User: How can an antibody grip a largely helical surface where acids and amides lie among greasy side chains? The target is the THUMP domain of a probable tRNA sulfurtransferase from Lactobacillus delbrueckii subsp. bulgaricus.

Target: EPVNDRLKVVFGIQTYSPVIKTEKSLEAIEKTALELMQATYKAGMTFKVNTRRSDHKFIYDTNQLNQMVADYLYNHMEGLQAEMKHPDMVLLLEIRQDGAYISNQL

Starting Fv: VH: QVQLVQSGAEVKKPGSSVKVSCKASGYSFTDSVISWVRQAPGQGLEYLGIIFPEYSFTNYNEKFKGRVTITADKSTSTAYMELSSLRSEDTAVYYCARRRIYGLPGEENEDVWGQGTMVTVSS VL: DVVMTQSPLSLPVTLGQPASISCRSSQSRLGPNTIIPLYWFQQRPGQSPRRLIYKVSNRDSGVPDRFSGSGSGTDFTLKISRVEAEDVGVYYCMQLSGRLYTFGQGTKLEIK

Predicted structure:
Amino acid sequence: EPVNDRLKVVFGIQTYSPVIKTEKSLEAIEKTALELMQATYKAGMTFKVNTRRSDHKFIYDTNQLNQMVADYLYNHMEGLQAEMKHPDMVLLLEIRQDGAYISNQL
Amino acid sequence: QVQLVQSGAEVKKPGSSVKVSCKASGYSFTDSVISWVRQAPGQGLEYLGIIFPEYSFTNYNEKFKGRVTITADKSTSTAYMELSSLRSEDTAVYYCARRRIYGLPGEENEDVWGQGTMVTVSS
Amino acid sequence: DVVMTQSPLSLPVTLGQPASISCRSSQSRLGPNTIIPLYWFQQRPGQSPRRLIYKVSNRDSGVPDRFSGSGSGTDFTLKISRVEAEDVGVYYCMQLSGRLYTFGQGTKLEIK
């Protein structure tokens, strides 16, 4: 069930976060992304949203999701700074047939 | 200088449609969101919807869904708002407004409004 | 549906005196660590609206420092430390929720 918890123990790495499954709607993705970012993000860090889609029928493409989720986070959090080249944190959105999978890595 | 210039005033009959244009200059059109807001005479501001011009992604106020269509033409840096099945209560000044999409490098937080377009709906 | 309620709706003020405008959001629940992205706009007579404050307390470039925004939870305030003649107009708060903009009713500031 919580594969993320087992992976954290095995690797002992500080850069891994759990993967959270949510519904494939923009609202659910944004809400989940915000909760995860607020739990892990520290002011002064830089971030990037990265989307991967294995479900090619999903109505939003990679660039749309990256921009819309980043814009949503900026509007709902203080202290965010975007960085495309060498971000301190990558918020990964993975869109699959059975759901949206959200994680971040330091 | 960043500017939004809107089309001129219009007088319309009930049941018809109006299409208001909003031409942007002085900034990257595709790095921004264009929103549409109206103001009936003596009343407050009311949101109609937005567009992300790069992908023509739109989101509408549910009150107007089915009657409002927002589009953008990247080649002319112009956004459009069309409101159909006009009623007398649609008489208002219609504004376009621009904000930058956050999370992109570059200039931040410029808020720019068009001059407004008066649309009068009367028999 | 979120409703934004402003108070007062009419605000006569003597030149040089402070003014305070309240805005309350009807949003019933905020997640932990979520802020309400609350904005303040000024509309001078015969002009388009102009943003003064974004995200509760951040002043836009070119806005005089006599304007300040504050708030917590669902209650927000715009303050003008010393009202000047050019401040006459209608002030609107606005909450952004996702992609939905919700404006308050407006507060008409007048010099008495």

Model: It has to cover nonpolar atoms while finding partners for the polar groups it buries. Every structure and binding outcome here is computed, with nothing measured in an assay. H: and L: mark the binder's heavy and light chains, target residues have no prefix, and numbering is sequential along each chain.

User: The first trial is H:Y55Q/H:Y102T. Is predicted binding stronger or weaker?

Model: Neither; about equal, so the start remains the running best. In CDR-H2, H:Q55 keeps Q64 but lets go of N63. In CDR-H3, H:T102 loses N75 but adds a hydrogen bond to D71, which may offset the lost ring contacts.

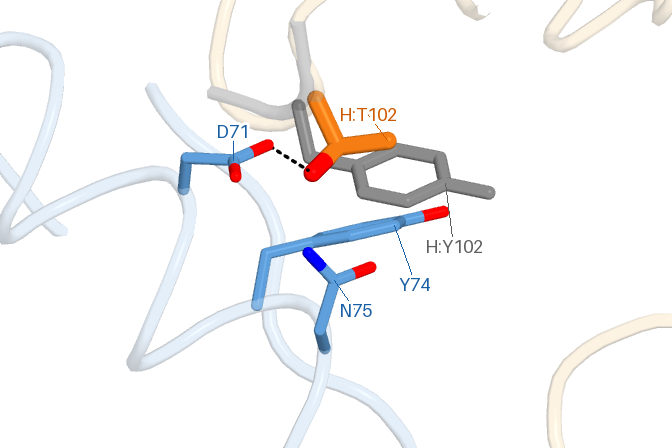
H:Y102T beside D71, Y74 and N75, with the old side chain gray, the new one orange and target residues blue. Each close-up shows one of several predicted models, with close polar atoms joined by dashes; the description keeps to bonds found in a majority of the models.

User: Going by the predictions, would I regret ordering H:F57I/H:R100P?

Model: No, predicted binding improves greatly, and this becomes the running best. In CDR-H2, H:I57 trades L26 and Y60 for Q64 and Q67, keeping M68. H:R100 only grazes D71, and the proline has no lasting contact. H:F52 and H:Y55 gain Q67, while H:Y102 gains A70 and loses its backbone bond to D71. A smaller side chain and a stiffer CDR-H3 may reseat the loops, but the credit cannot be divided.

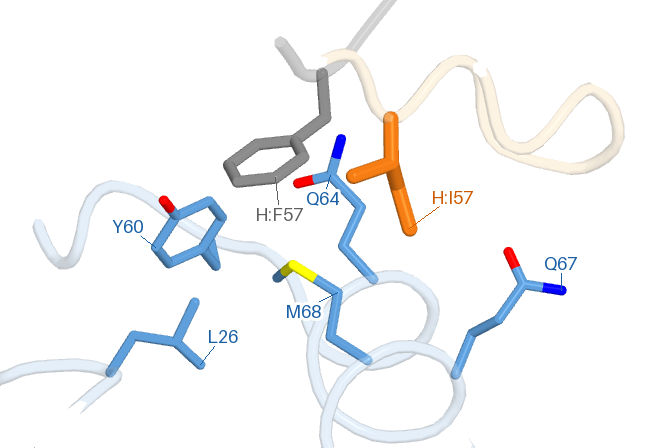
H:F57I with L26, Y60, Q64, Q67 and M68.

User: Tag the prediction for H:Y102F/L:R99Y: better, worse or tie.

Model: Worse, by far. Without its hydroxyl, the H:102 ring leaves Q67, A70, D71 and A82 for Y74. In CDR-L3, L:Y99 still touches M68, but a hydrogen bond replaces the salt bridge to E30. Either the shifted ring or the lost charge could be responsible.

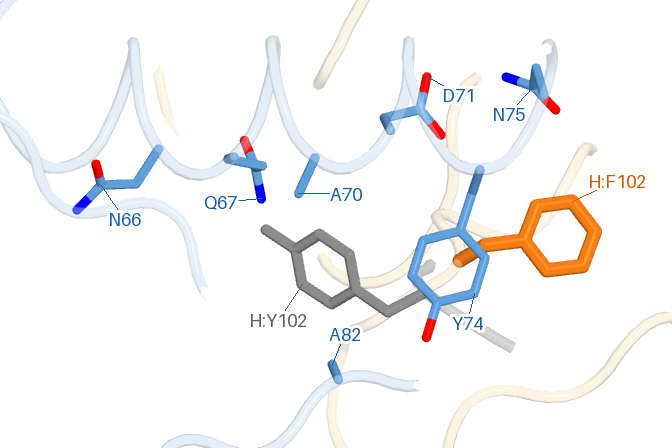
H:Y102F among Q67, A70, D71, Y74 and A82.

User: Is H:Y55D/H:Y102F expected to bind less well than the running best?

Model: Yes, much less well. H:Y55 lies against N63 and Q67 with a backbone hydrogen bond to Q64, whereas aspartate merely touches Q64. H:F102 finds F47 and Y74 but leaves Q67 and D71. A short acid probably covers those amides poorly, though the missing H:102 hydroxyl may also matter.

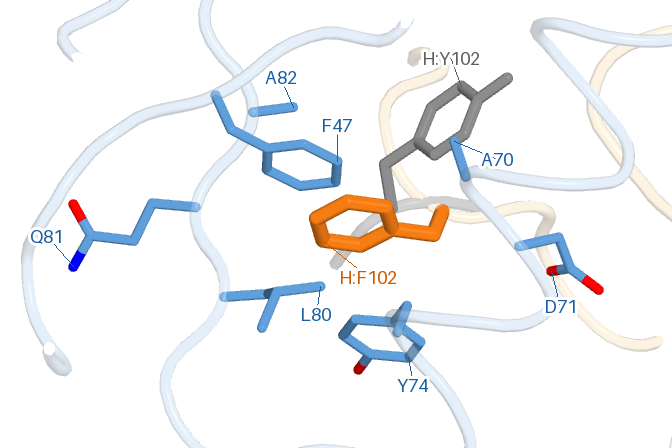
H:Y102F near F47, A70, Y74 and A82.

User: True or false: L:T34D/L:P37S would cost some predicted binding.

Model: False; predicted binding is about the same, and the running best stands. In CDR-L1, L:D34 drops the threonine's contact with target L34. L:S37 hydrogen-bonds to H76, where proline rests on N75 and H76. That bond and a new contact from L:I36 to H76 may balance the losses, which include L:N33's bond to Q38.

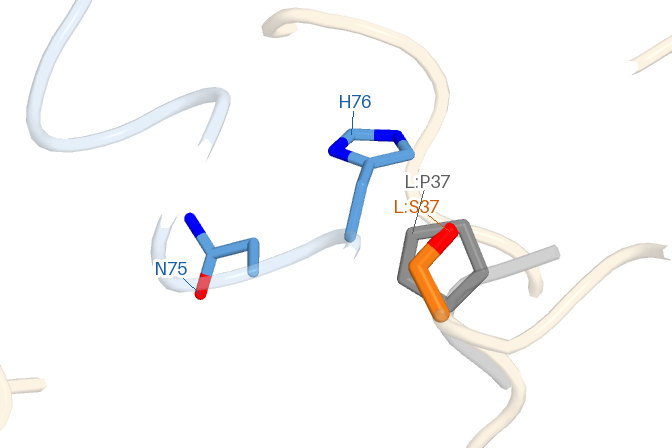
L:P37S beside N75 and H76.

User: True or false: with H:F52N/L:N58Y, the modelled binder no longer matches the running best.

Model: True, it is predicted to bind far less well. In the running best, H:F52 covers Q67 and D71, and L:N58 in CDR-L2 hydrogen-bonds to E78. The variant cannot be placed reliably, so the loss of these contacts is only a plausible explanation.

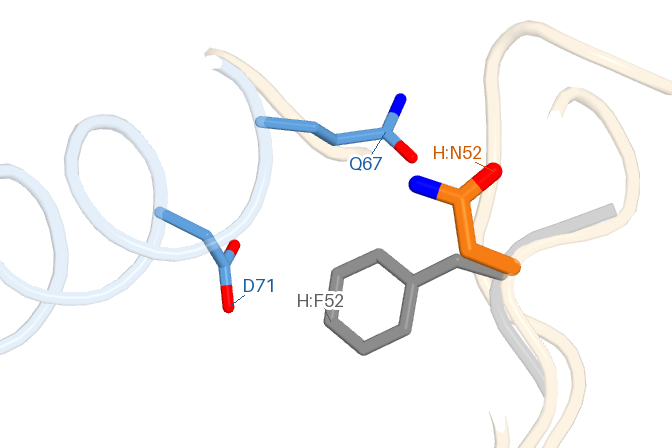
H:F52N near Q67 and D71, overlaid on the earlier design's pose.

User: Pick the word for predicted binding with L:I35P/L:N58D: stronger or weaker?

Model: Weaker, by a wide margin. L:I35 ordinarily leans on H76, and L:N58 bonds to E78. Proline might bend CDR-L1, and aspartate might repel E78, but there is no trustworthy structure of the variant to settle it.

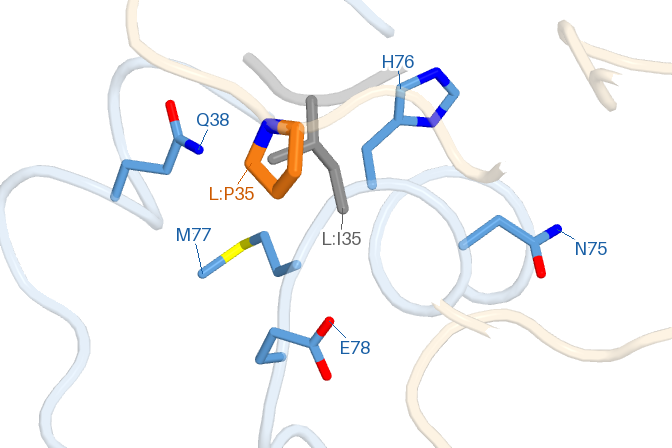
L:I35P on the earlier design's pose, with Q38, H76, M77 and E78.

User: Is H:Y55E/L:G98Y an order I'd regret?

Model: Probably; computed binding gets much worse. H:E55 touches only Q64, giving up N63 and Q67, and H:F52 also loses Q67. L:Y98 reaches E27 and K31, where glycine just brushes Y72. Both acids tried at H:55 shrink the same patch, which suggests a poor fit, although neither is tested alone.

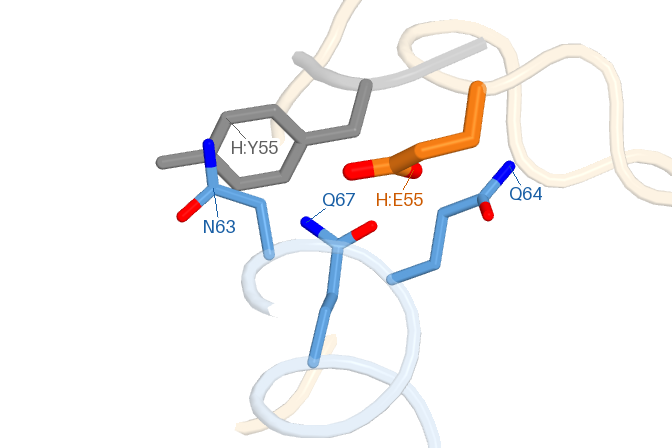
H:Y55E with N63, Q64 and Q67.

User: Better, worse or tie for H:F52H/L:R99V?

Model: Far worse, as predicted. Histidine puts a more polar ring where H:F52 meets Q67 and D71. Valine cannot reproduce L:R99's salt bridge to E30 and may fall short of L26 and M68. These are inferences, since the variant's placement is uncertain.

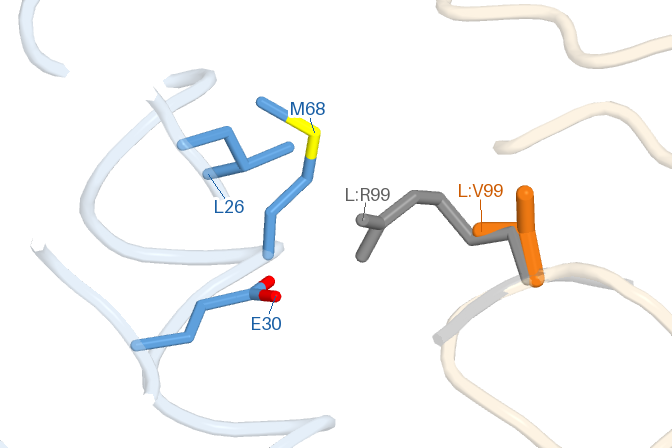
L:R99V near L26, E30 and M68, superimposed on the earlier design's pose.

User: Does H:T30R/L:R99V bind less well than the running best in the predictions?

Model: Yes, far less well. H:T30 in CDR-H1 hardly reaches Q67, and a long, charged arginine might crowd that edge. Valine again removes the partner for E30. It appears in two poor variants, but neither isolates it or yields a dependable complex.

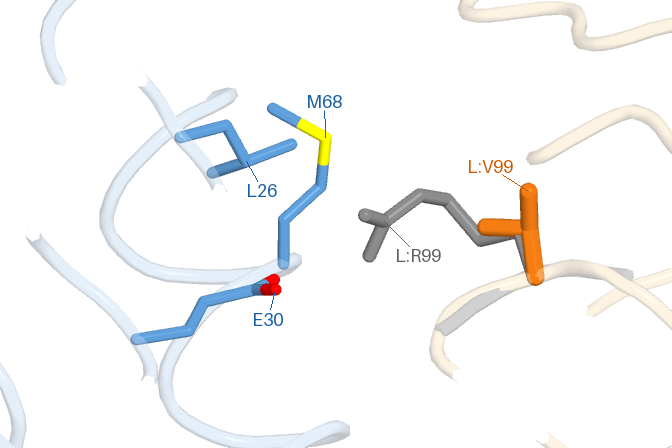
L:R99V laid over the earlier design's pose, beside L26, E30 and M68.

User: True or false: H:G103I/L:R99S would cost the binder some binding.

Model: False; it gains predicted binding and becomes the running best. Where glycine only skims Y74, H:I103 nestles against Y74 and Q81 and forms a backbone-to-backbone hydrogen bond with A82. H:L104 and H:P105 also engage that strand. L:S99 gives up L26, E30 and M68, so the salt bridge is dispensable here, probably because the wider CDR-H3 contact outweighs it.

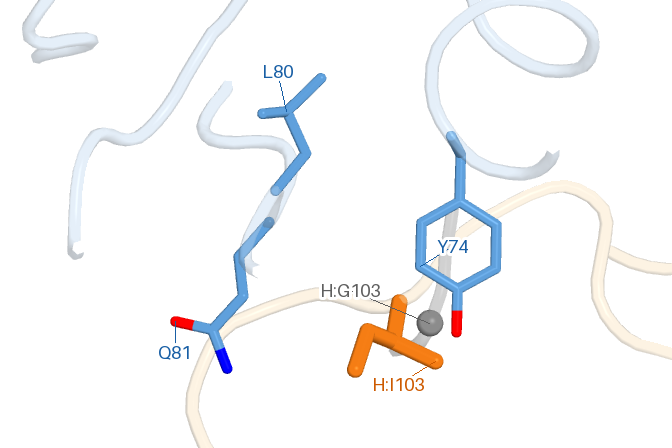
H:G103I with Y74, L80 and Q81.

User: True or false: with H:Y102R/L:P37V, binding falls below the running best.

Model: True, far below in the prediction. H:Y102 now sits among A70, Y74, A82 and M84, and arginine keeps only the last two. L:V37 holds H76 but loses N75. A flexible cation seems ill suited to that mostly nonpolar patch, though the valine may share the blame.

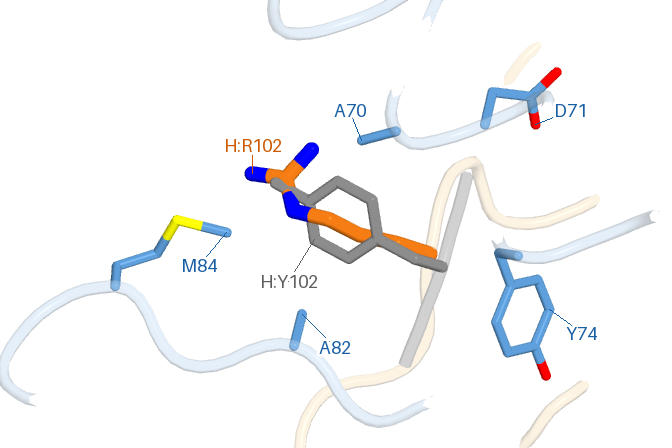
H:Y102R among A70, D71, Y74, A82 and M84.

User: Stronger or weaker for H:P105I/L:S99R?

Model: Stronger in the prediction, making this the running best. H:I105 keeps the proline's contact with Q81 and adds T46, extending CDR-H3 across the strands. L:R99 recovers the E30 salt bridge and touches M68. Added packing and restored charge pairing could both contribute, and this trial does not separate them.

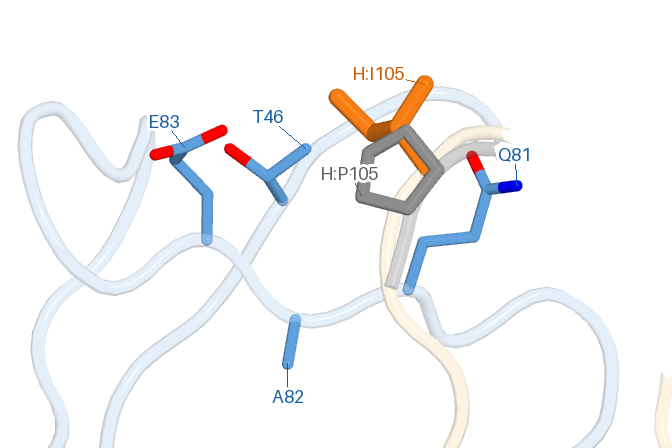
H:P105I beside T46, Q81, A82 and E83.

User: Would I regret ordering H:F52W/H:Y102N?

Model: Probably; expected binding drops sharply. H:W52 keeps Q67 and D71 and adds M68, but H:N102 retains only Y74, losing A70, A82 and M84. H:I103 also shifts and loses its backbone bond to A82. The tyrosine may brace the loop against the strand, though the bulkier tryptophan could disturb it too.

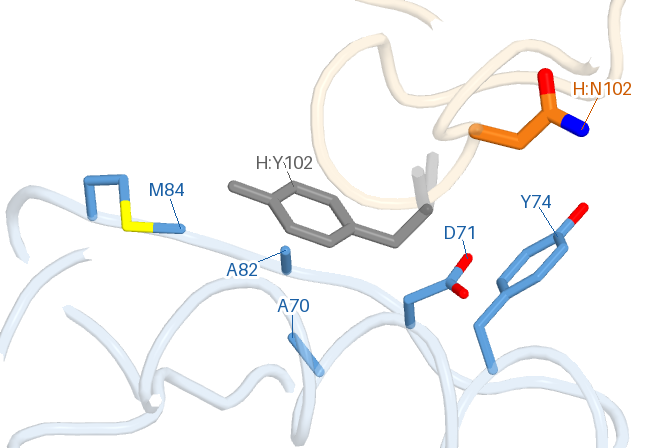
H:Y102N with A70, D71, Y74, A82 and M84.

User: Tag H:R99Y/L:P32Q as better, worse or tie.

Model: Worse, with a large predicted loss. Tyrosine cannot replace the salt bridge from H:R99 in CDR-H3 to D71. L:P32 scarcely meets Q38, but may shape CDR-L1. Leaving D71 unpaired is a reasonable suspect, though no reliable arrangement emerges to confirm it.

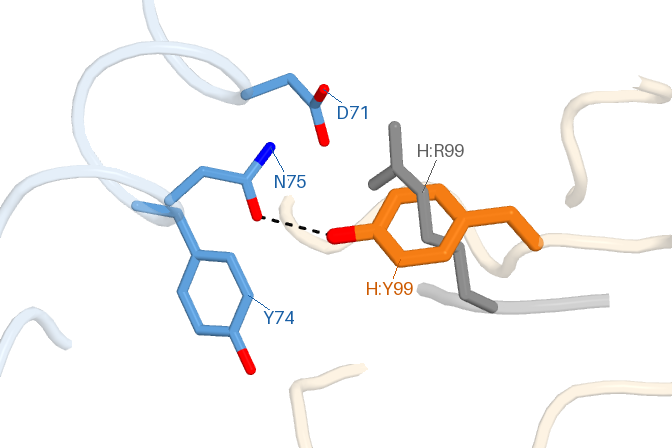
H:R99Y near D71, Y74 and N75.

User: On the present running best, does H:Y102F/L:R99Y bind less well?

Model: Yes, it is predicted to bind much less well, as on the earlier background. The replacements strip the hydroxyl from the ring lying among A70, Y74, A82 and M84, and remove the charge facing E30. The variant's position is too uncertain for contacts to explain the loss.

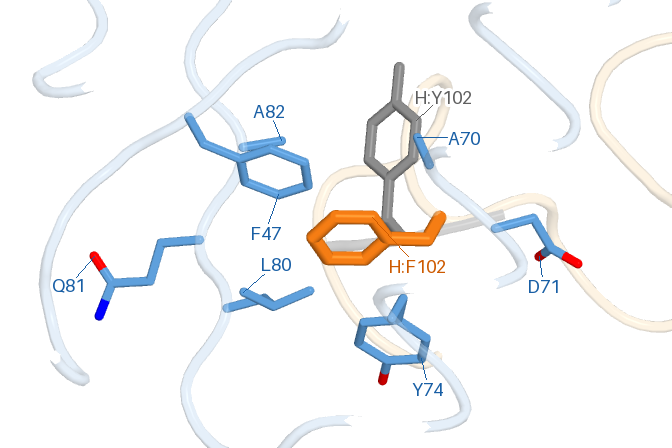
H:Y102F with F47, A70, Y74 and A82.

User: Which design is best overall, and what does this target want?

Model: The best carries H:F57I/H:R100P/H:G103I/H:P105I, with L:R99 restored, and is predicted to bind far better than the start.

Final Fv: VH: QVQLVQSGAEVKKPGSSVKVSCKASGYSFTDSVISWVRQAPGQGLEYLGIIFPEYSITNYNEKFKGRVTITADKSTSTAYMELSSLRSEDTAVYYCARRPIYILIGEENEDVWGQGTMVTVSS VL: DVVMTQSPLSLPVTLGQPASISCRSSQSRLGPNTIIPLYWFQQRPGQSPRRLIYKVSNRDSGVPDRFSGSGSGTDFTLKISRVEAEDVGVYYCMQLSGRLYTFGQGTKLEIK

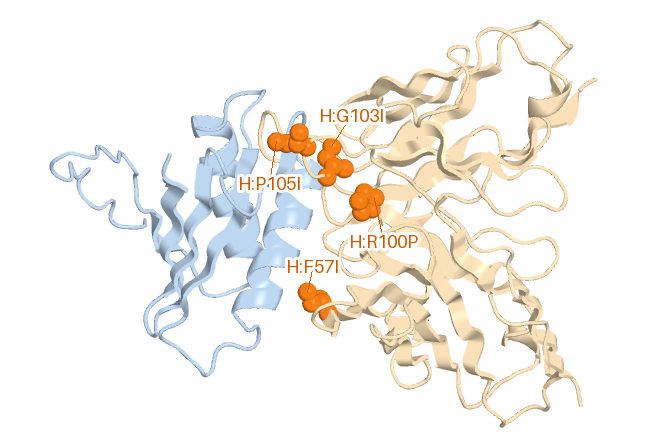
The whole final complex, with the target pale blue, the binder pale orange and side chains that differ from the start as orange spheres.

The predictions favor a CDR-H3 that spans helix and strands. H:R99 pairs with D71, H:Y102 fills the patch of A70, Y74, A82 and M84, and aliphatic side chains at H:103 to H:105 cover Q81, A82 and T46. Proline at H:100 may help shape this loop. In CDR-H2, they favor rings at H:52 and H:55 with isoleucine at H:57, along the helix from N63 to D71.

The light chain supplies much of the polar matching: L:N33 to Q38, L:Y39 to N75, L:K55 to the backbone of Y74 and M77, L:N58 to E78 and L:R99 to E30. That last pairing is not essential, and L:34 and L:37 tolerate aspartate and serine together.

The predictions disfavor variants with acids at H:55, with phenylalanine, arginine or asparagine at H:102, with valine or tyrosine at L:99, or with the replacements tried at H:52, H:99 and L:58. Threonine at H:102 is tolerated in the starting design, so context may matter. Every trial pairs two replacements, so these preferences are firmer for the combinations than for any single residue.